# Nanobody substitutions against a hemerythrin-like protein

The target was a hemerythrin-like domain-containing protein from Bacteroidota, and the sequence used may represent only one domain of it.

Target sequence: MNRTPIRRHPSLVALSKDHHFGLLLCWKIRTGFNRGISPGRMQNYVQYYFSEHLFDHFAWEERMVFTLLDEQDPLIKKALSQHRKLRKLYNQLESKPEKCEVSLGLIEELLENHIRFEERELFNHIQEVCSEAALDKLGNEINNEHISFKDEWNDVFWDKKK

The site was largely helical. One stretch supplied the hydrophobic Leu23, Leu24, Trp27 and Phe33, alongside His20, Arg30, Asn34 and Arg35. Another supplied Val102, Gly105 and Leu106, an acidic series of Glu101, Glu108, Glu109 and Glu112, and the basic Arg116.

The binder was a nanobody (VHH) of 114 residues.

Starting sequence: QVQLVESGGGLVQAEGSLRLSCLVSGDLFSDNAVGWYRQAPGKQREFVARIYVTGKTFYADSVRGRFTISKDNSKKTLYLQMGSLQPEDTAVYYCRLQPFDSYWGQGTQVTVSS

Predicted complex (target, then binder):
Amino acid sequence: MNRTPIRRHPSLVALSKDHHFGLLLCWKIRTGFNRGISPGRMQNYVQYYFSEHLFDHFAWEERMVFTLLDEQDPLIKKALSQHRKLRKLYNQLESKPEKCEVSLGLIEELLENHIRFEERELFNHIQEVCSEAALDKLGNEINNEHISFKDEWNDVFWDKKK
Amino acid sequence: QVQLVESGGGLVQAEGSLRLSCLVSGDLFSDNAVGWYRQAPGKQREFVARIYVTGKTFYADSVRGRFTISKDNSKKTLYLQMGSLQPEDTAVYYCRLQPFDSYWGQGTQVTVSS
């Protein structure tokens, strides 16, 4: 079940690059658990990543990408549901500190599932059903407005040499 | 070069038990998280349980208290002890090894009859 890389339409490449950082976050959480890193250190990074990048990425998708399909499309409903669940888990990191490790583990699982779903199902479907003109227009809008994530976090608890 | 091979699946009556095994070849088993997933007919693959290098475990709510994940590093084998099985647990069960990208097994069928 090891998969080959997906060939992404140029209009969606910037968002797929954002997804790589999301998968890297999941790996950083997993690495923290594997190394016994204190939950607070992982929580601080997750909150930084969500607030500085992921929520803007979600808002962009909801406004510009998900609107390319019918609002009743099952893939759109699933993507929106996963966005809502991730927002809820983020809020739980602060509101339920005694559940920090549980929330982090659930974020790792759900975020990776969400990214894989978007890459393998939703974005592939959009590439197949949307006109080239609509995709070109989307690509121009993303390229003009999208800001790449710059990870400036200092506590690199996932680095082997720290 | 990493291969994951599940075994131990089969037909079992409701309230019964099964123990699944996943043998992992190669050098990645002891240093990475490993877990179990399942896919019922017509449904998407879903998380069941994960165990980290430290021994910490996570379970899906639907299996908490009924399933136990464990591993034996010397045998490079991941286990899932499944108890109190119900028809809703019927699925193909996959093991997953997670360095950065995932490696998956081919799956083992578990069928729980009423």

Residues are numbered sequentially along each chain, with no antibody numbering scheme. All structures and binding outcomes described here came from computation, and none was measured. In each round, a script made one substitution in the current lead, the best design up to that point, and the variant was compared with that lead.

## Round 1: R50K

With R50K in CDR2, the design ranked better than the starting nanobody. Arg50 had formed salt bridges with the target's Glu108 and Glu109, and Lys50 kept both. Elsewhere, the binder's Phe100 gained a backbone hydrogen bond to target Arg30, while its Ala33 lost contact with that arginine. Lysine's smaller charged group may have fitted the acidic pair more comfortably, although the unchanged salt bridges did not establish this. The variant became the current lead.

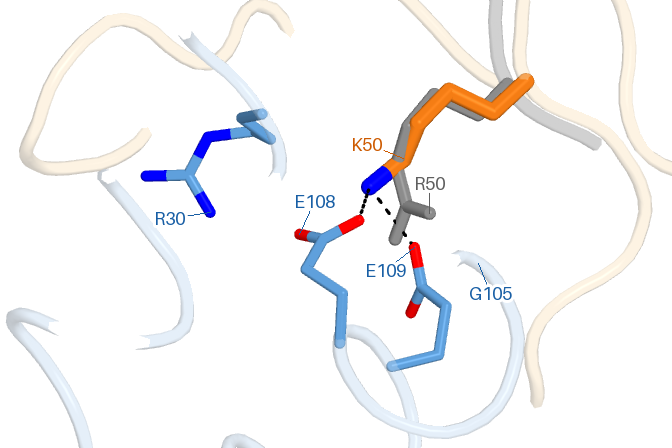
R50K is shown with target Arg30, Gly105, Glu108 and Glu109, with the old side chain in gray, the new one in orange and target residues in blue. Here and below, any dashes link polar atoms that lie close in one sampled model; the discussion ignores those that don't recur across predictions.

## Round 2: Q98G

Q98G, in CDR3, was predicted to destabilize the complex severely. Gln98 had rested against target Arg30 and hydrogen-bonded to Glu112, whereas the glycine variant could not be placed reliably on the target. Removing the side chain probably cost those interactions and may also have loosened the loop. Gln98 was retained.

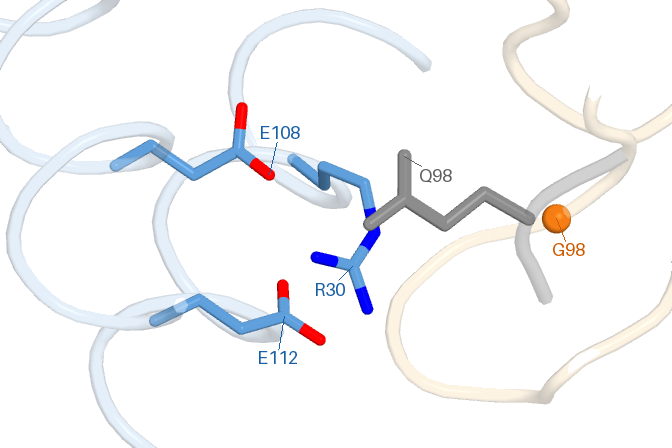
Q98G is overlaid on the earlier design's pose, beside target Arg30, Glu108 and Glu112.

## Round 3: G55S

Predicted affinity was essentially unchanged by G55S. Neither glycine nor serine at this CDR2 position made a lasting contact with the target, which probably explains the tolerance. The binder's Arg96 came close to the similarly charged target Arg116, with no evident net penalty. The serine was not carried forward.

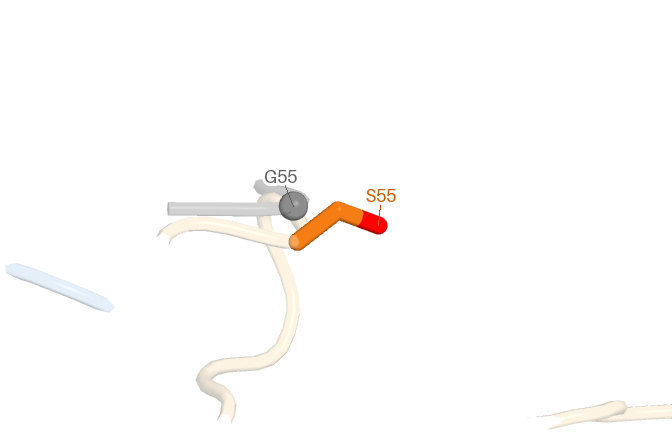
G55S is shown with no target residue near enough to be drawn.

## Round 4: N32F

The modelled interface deteriorated sharply with N32F in CDR1. Asn32 had only grazed target Asn34, and Phe32 did the same, so the aromatic ring added no useful packing. The contacts did not explain so large a loss. The current lead kept Asn32.

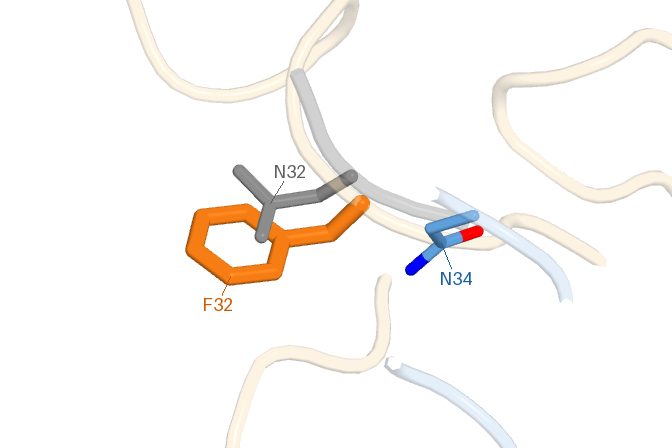
N32F is shown next to target Asn34.

## Round 5: K50Y

K50Y ranked far worse than the current lead. Lys50 had paired with target Glu108 and Glu109, but with tyrosine there, no dependable binding arrangement emerged. A neutral ring cannot form salt bridges. Since both arginine and lysine had supported a complex, positive charge appeared to be what this CDR2 position needed, and Lys50 stayed.

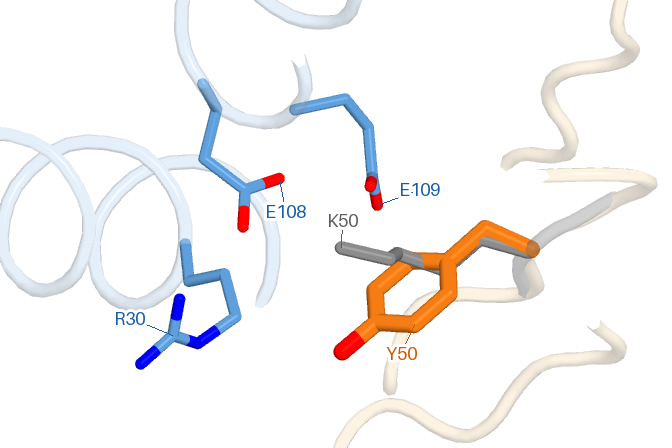
K50Y is superimposed on the earlier design's pose, with target Arg30, Glu108 and Glu109.

## Round 6: Y52L

Predicted affinity fell steeply with Y52L. In CDR2, Tyr52 had lain against target Arg30, Phe33 and Asn34 while hydrogen-bonding to Glu108, linking the two stretches of the site. The leucine variant's position on the target was uncertain. Leucine is hydrophobic but lacks both the flat ring and the hydroxyl, and either loss could have mattered. It was discarded.

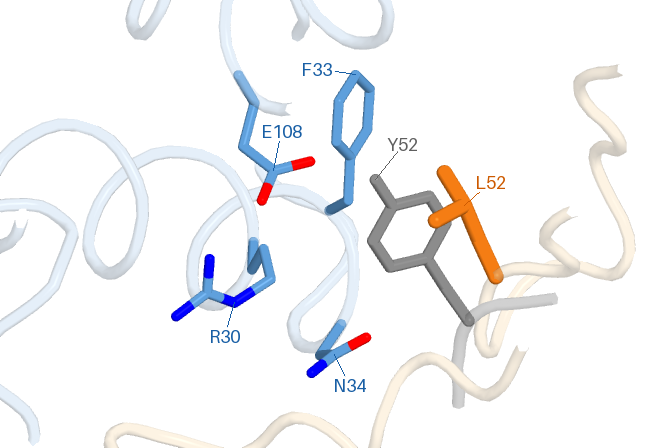
Y52L is shown among target Arg30, Phe33, Asn34 and Glu108.

## Round 7: Y52K

The Y52K variant was greatly inferior by the score. Tyrosine's packing and its hydrogen bond to target Glu108 gave way to a model with no well-defined binding mode. Lysine could in principle have paired with that glutamate, but a flexible chain was probably a poor replacement for the ring, and its charge may have been unwelcome near target Arg30. Tyr52 remained.

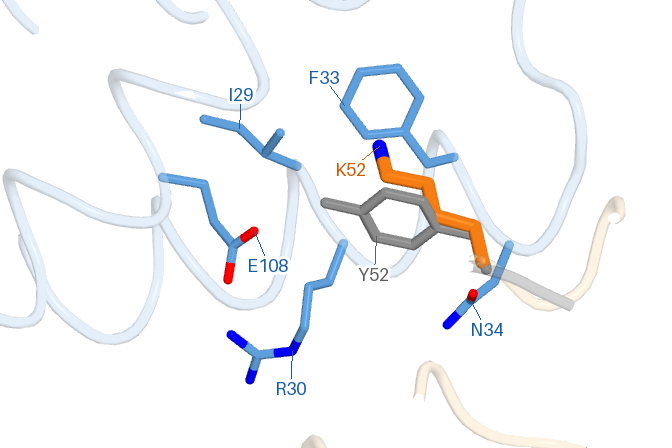
Y52K is laid over the earlier design's pose, near target Ile29, Arg30, Phe33, Asn34 and Glu108.

## Round 8: F100H

F100H, in CDR3, was predicted to destabilize the complex. In the current lead, Phe100 had contacted target His20, Leu24 and Trp27 and made a backbone hydrogen bond to Arg30. His100 kept only the Trp27 contact, although the binder's Ala33 regained its packing against Arg30. The smaller, more polar ring was probably less suited to this largely hydrophobic patch. Phenylalanine was kept.

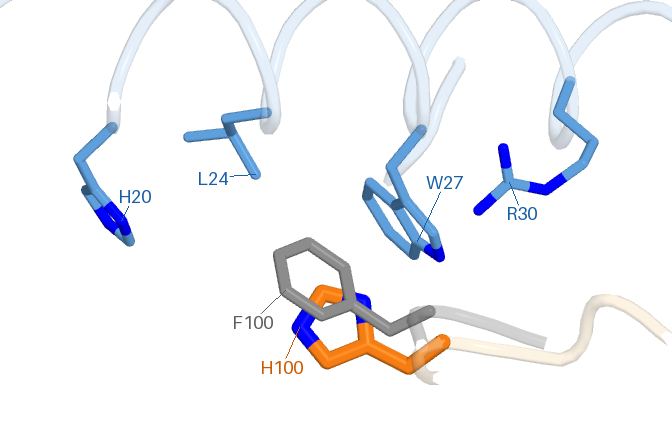
F100H is shown with target His20, Leu24, Trp27 and Arg30.

## Round 9: V53Y

With V53Y in CDR2, the design ranked much worse. Like valine, Tyr53 lay against target Asn34 and hydrogen-bonded to it through the backbone. However, the neighbouring binder residue Tyr52 lost its hydrogen bond to target Glu108. The added bulk may have shifted the loop while gaining no new partner. The substitution was dropped.

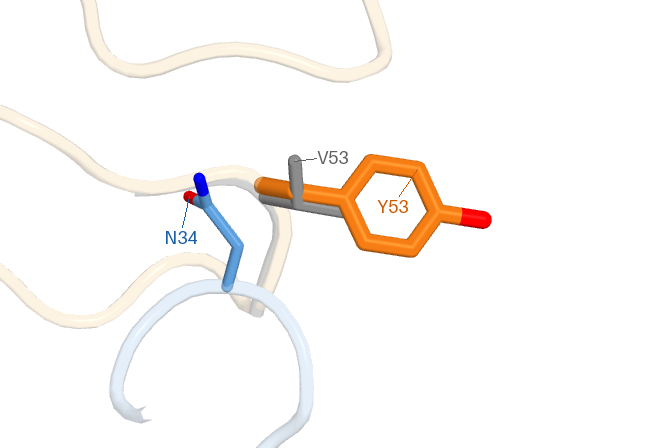
V53Y is shown beside target Asn34.

## Round 10: Y52H

Y52H caused a large fall in predicted affinity. Where Tyr52 had spanned target Arg30, Phe33, Asn34 and Glu108, histidine yielded no trustworthy model of the complex. It is aromatic and can hydrogen-bond, but it is shorter than tyrosine. Together with the leucine and lysine results, this suggested a need for tyrosine's combination of ring surface and reach. The current lead was unchanged.

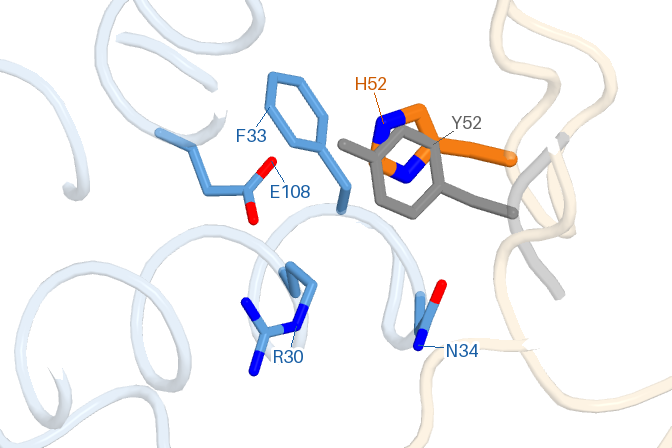
Y52H is shown with target Arg30, Phe33, Asn34 and Glu108.

## Round 11: F58L

The modelled interface improved with F58L in CDR2. In the current lead, Phe58 had covered target Val102 and Gly105. Leu58 kept both contacts and added Leu106. Glycine leaves a shallow depression on a helix surface, and a branched aliphatic side chain may have settled into it better than a rigid ring. The current lead now carried R50K/F58L.

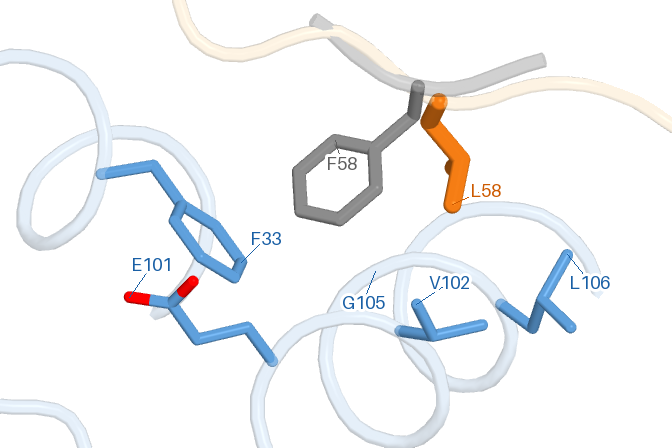
F58L is shown against target Phe33, Glu101, Val102, Gly105 and Leu106.

## Round 12: F100Y

F100Y ranked about level with the current lead. In that design, Phe100 touched target Leu23, Leu24 and Trp27. Tyr100 contacted only Trp27, and the binder's framework Gln44 lost its contact with target Lys78. Histidine had also kept only Trp27 yet fared worse, so contacts alone did not separate the two. A larger aromatic ring against the tryptophan may have been what counted. With no gain, Phe100 stayed.

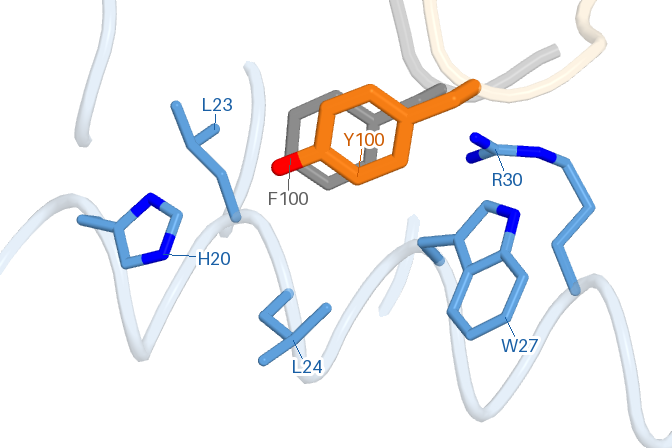
F100Y is shown with target His20, Leu23, Leu24, Trp27 and Arg30.

## Round 13: L58P

L58P was predicted to destabilize the complex greatly. Leu58 had packed against target Val102, Gly105 and Leu106, while Pro58 made no persistent contact. Proline probably lacked the reach of leucine or phenylalanine, and its constrained backbone may have distorted the binder's strand. Leucine was retained.

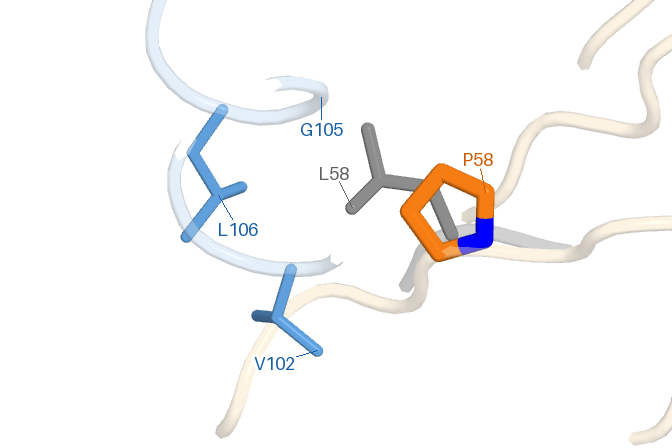
L58P is shown opposite target Val102, Gly105 and Leu106.

## Round 14: T54W

By the score, T54W in CDR2 was far inferior. Thr54 had hydrogen-bonded to the backbone of target Phe33 and nestled against Asn34. The tryptophan variant could not be positioned with confidence. A small polar side chain can approach a backbone closely, and the bulky indole probably could not be accommodated there. Thr54 was kept.

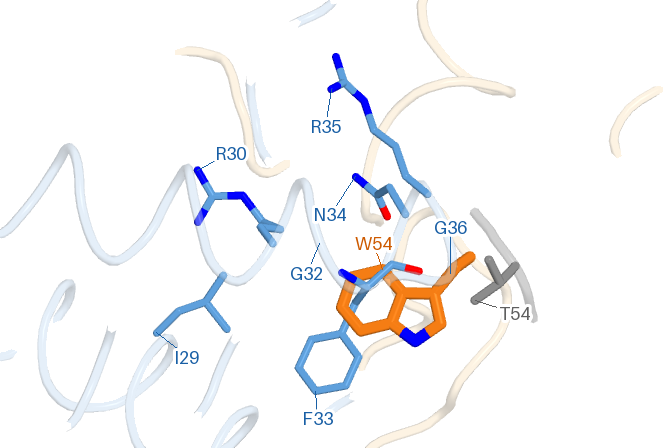
T54W is overlaid on the earlier design's pose, with target residues including Arg30, Phe33, Asn34 and Arg35.

## Round 15: Q98F

The modelled interface deteriorated badly with Q98F. In the current lead, Gln98 lay against target Arg30 and hydrogen-bonded to it through the backbone. With phenylalanine, the binding geometry was unresolved. A rigid nonpolar ring was probably a poor match for the charged surroundings of target Arg30, Glu108, Glu109 and Glu112. The variant was set aside.

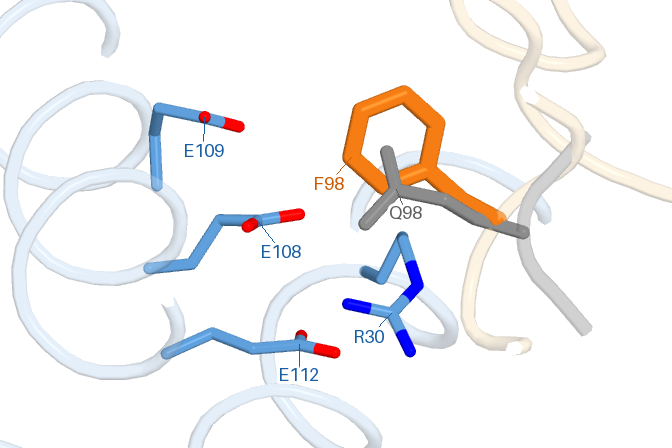
Q98F is superimposed on the earlier design's pose, among target Arg30, Glu108, Glu109 and Glu112.

## Round 16: N32Y

N32Y left predicted affinity about where it was. Tyr32, like Asn32, made only glancing contact with target Asn34. Phenylalanine had done far worse here, though in an earlier lead, so aromatic bulk alone could not account for that loss. Tyrosine's hydroxyl may have suited the position better, but the contacts gave no explanation. Asn32 remained.

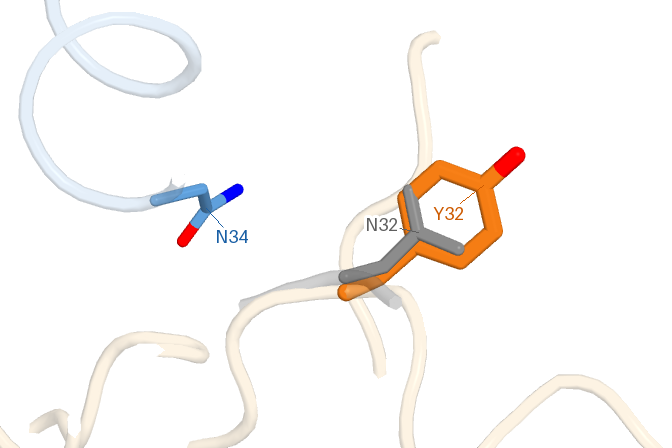
N32Y is shown next to target Asn34.

## Round 17: V53G

Predicted affinity rose with V53G. Gly53 gave up valine's packing against target Asn34 but preserved the backbone hydrogen bond. The binder's Asp31, in CDR1, gained its own backbone hydrogen bond to Asn34, and its Thr54 gained contact with target Arg35. Removing the side chain may have let the loops settle closer, consistent with the poor result for bulky tyrosine. This variant became the current lead.

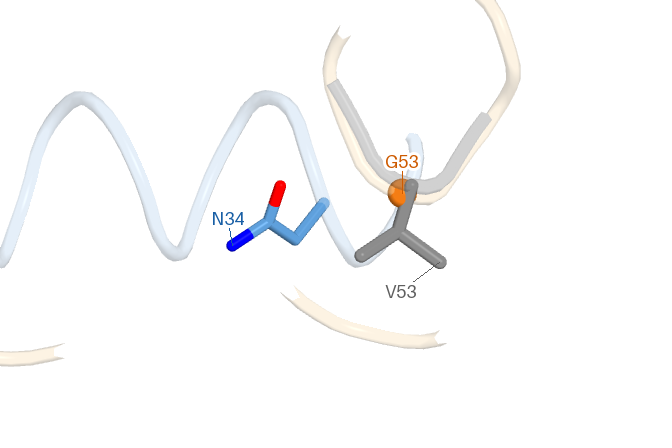
V53G is shown beside target Asn34.

## Round 18: Q98R

The Q98R variant ranked far worse. Arg98 kept glutamine's packing and backbone hydrogen bond with target Arg30 and added salt bridges to Glu108, Glu109 and Glu112, but it also placed a positive charge close to Arg30. Elsewhere, the binder's Lys50 gained a hydrogen bond to the backbone of target Gly105 and packing against Glu109. Framework Phe47 gained contact with target Leu106, while Leu58 lost it.

Repulsion from Arg30, or crowding around glutamates already paired with the binder's Lys50 and Arg96, may have outweighed the new salt bridges. Gln98 was retained.

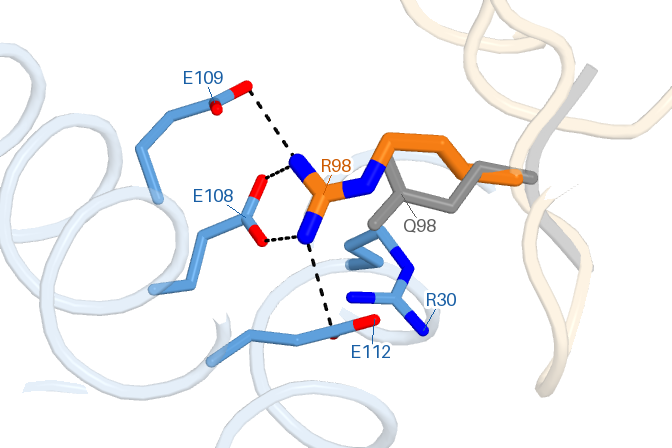
Q98R is shown with target Arg30, Glu108, Glu109 and Glu112.

## The final design

The best design overall carried R50K/V53G/F58L. It ranked far better than the starting nanobody, and its interface was predicted with confidence.

Final sequence: QVQLVESGGGLVQAEGSLRLSCLVSGDLFSDNAVGWYRQAPGKQREFVAKIYGTGKTLYADSVRGRFTISKDNSKKTLYLQMGSLQPEDTAVYYCRLQPFDSYWGQGTQVTVSS

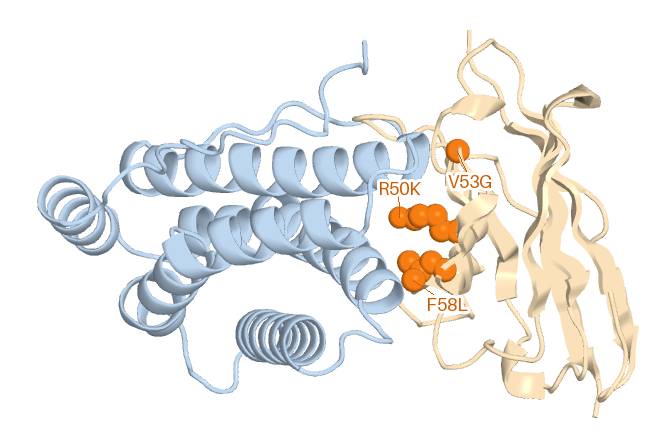
The whole final complex is shown with the target in pale blue, the binder in pale orange and the side chains that differ from the start as orange spheres.

## What this target wants from a binder

The predictions favored a positive residue at binder position 50, facing target Glu108 and Glu109, with lysine ahead of arginine. They favored tyrosine at 52, which packed against target Arg30 and Phe33 while reaching Glu108. At 98, glutamine beat every alternative tried, suggesting that a medium-sized, neutral polar side chain suited the space beside target Arg30.

Around target Phe33, Asn34 and Arg35, the models preferred small binder residues that allowed hydrogen bonds involving the backbone: glycine at 53 and threonine at 54. The hydrophobic patches were best served by leucine at 58, against target Val102, Gly105 and Leu106, and by phenylalanine or tyrosine at 100, against Trp27. The binder's Asp31, Tyr37, Phe47, Lys56, Arg96 and Pro99 also contacted the target, but they were never varied.

The predictions argued against removing the charge at 50, replacing Tyr52, or placing large aromatics at 53 or 54. They also disfavored phenylalanine at 32, proline at 58, histidine at 100, and glycine, phenylalanine or arginine at 98. On this surface, a better fit at existing contacts appeared to matter more than added bulk or extra salt bridges.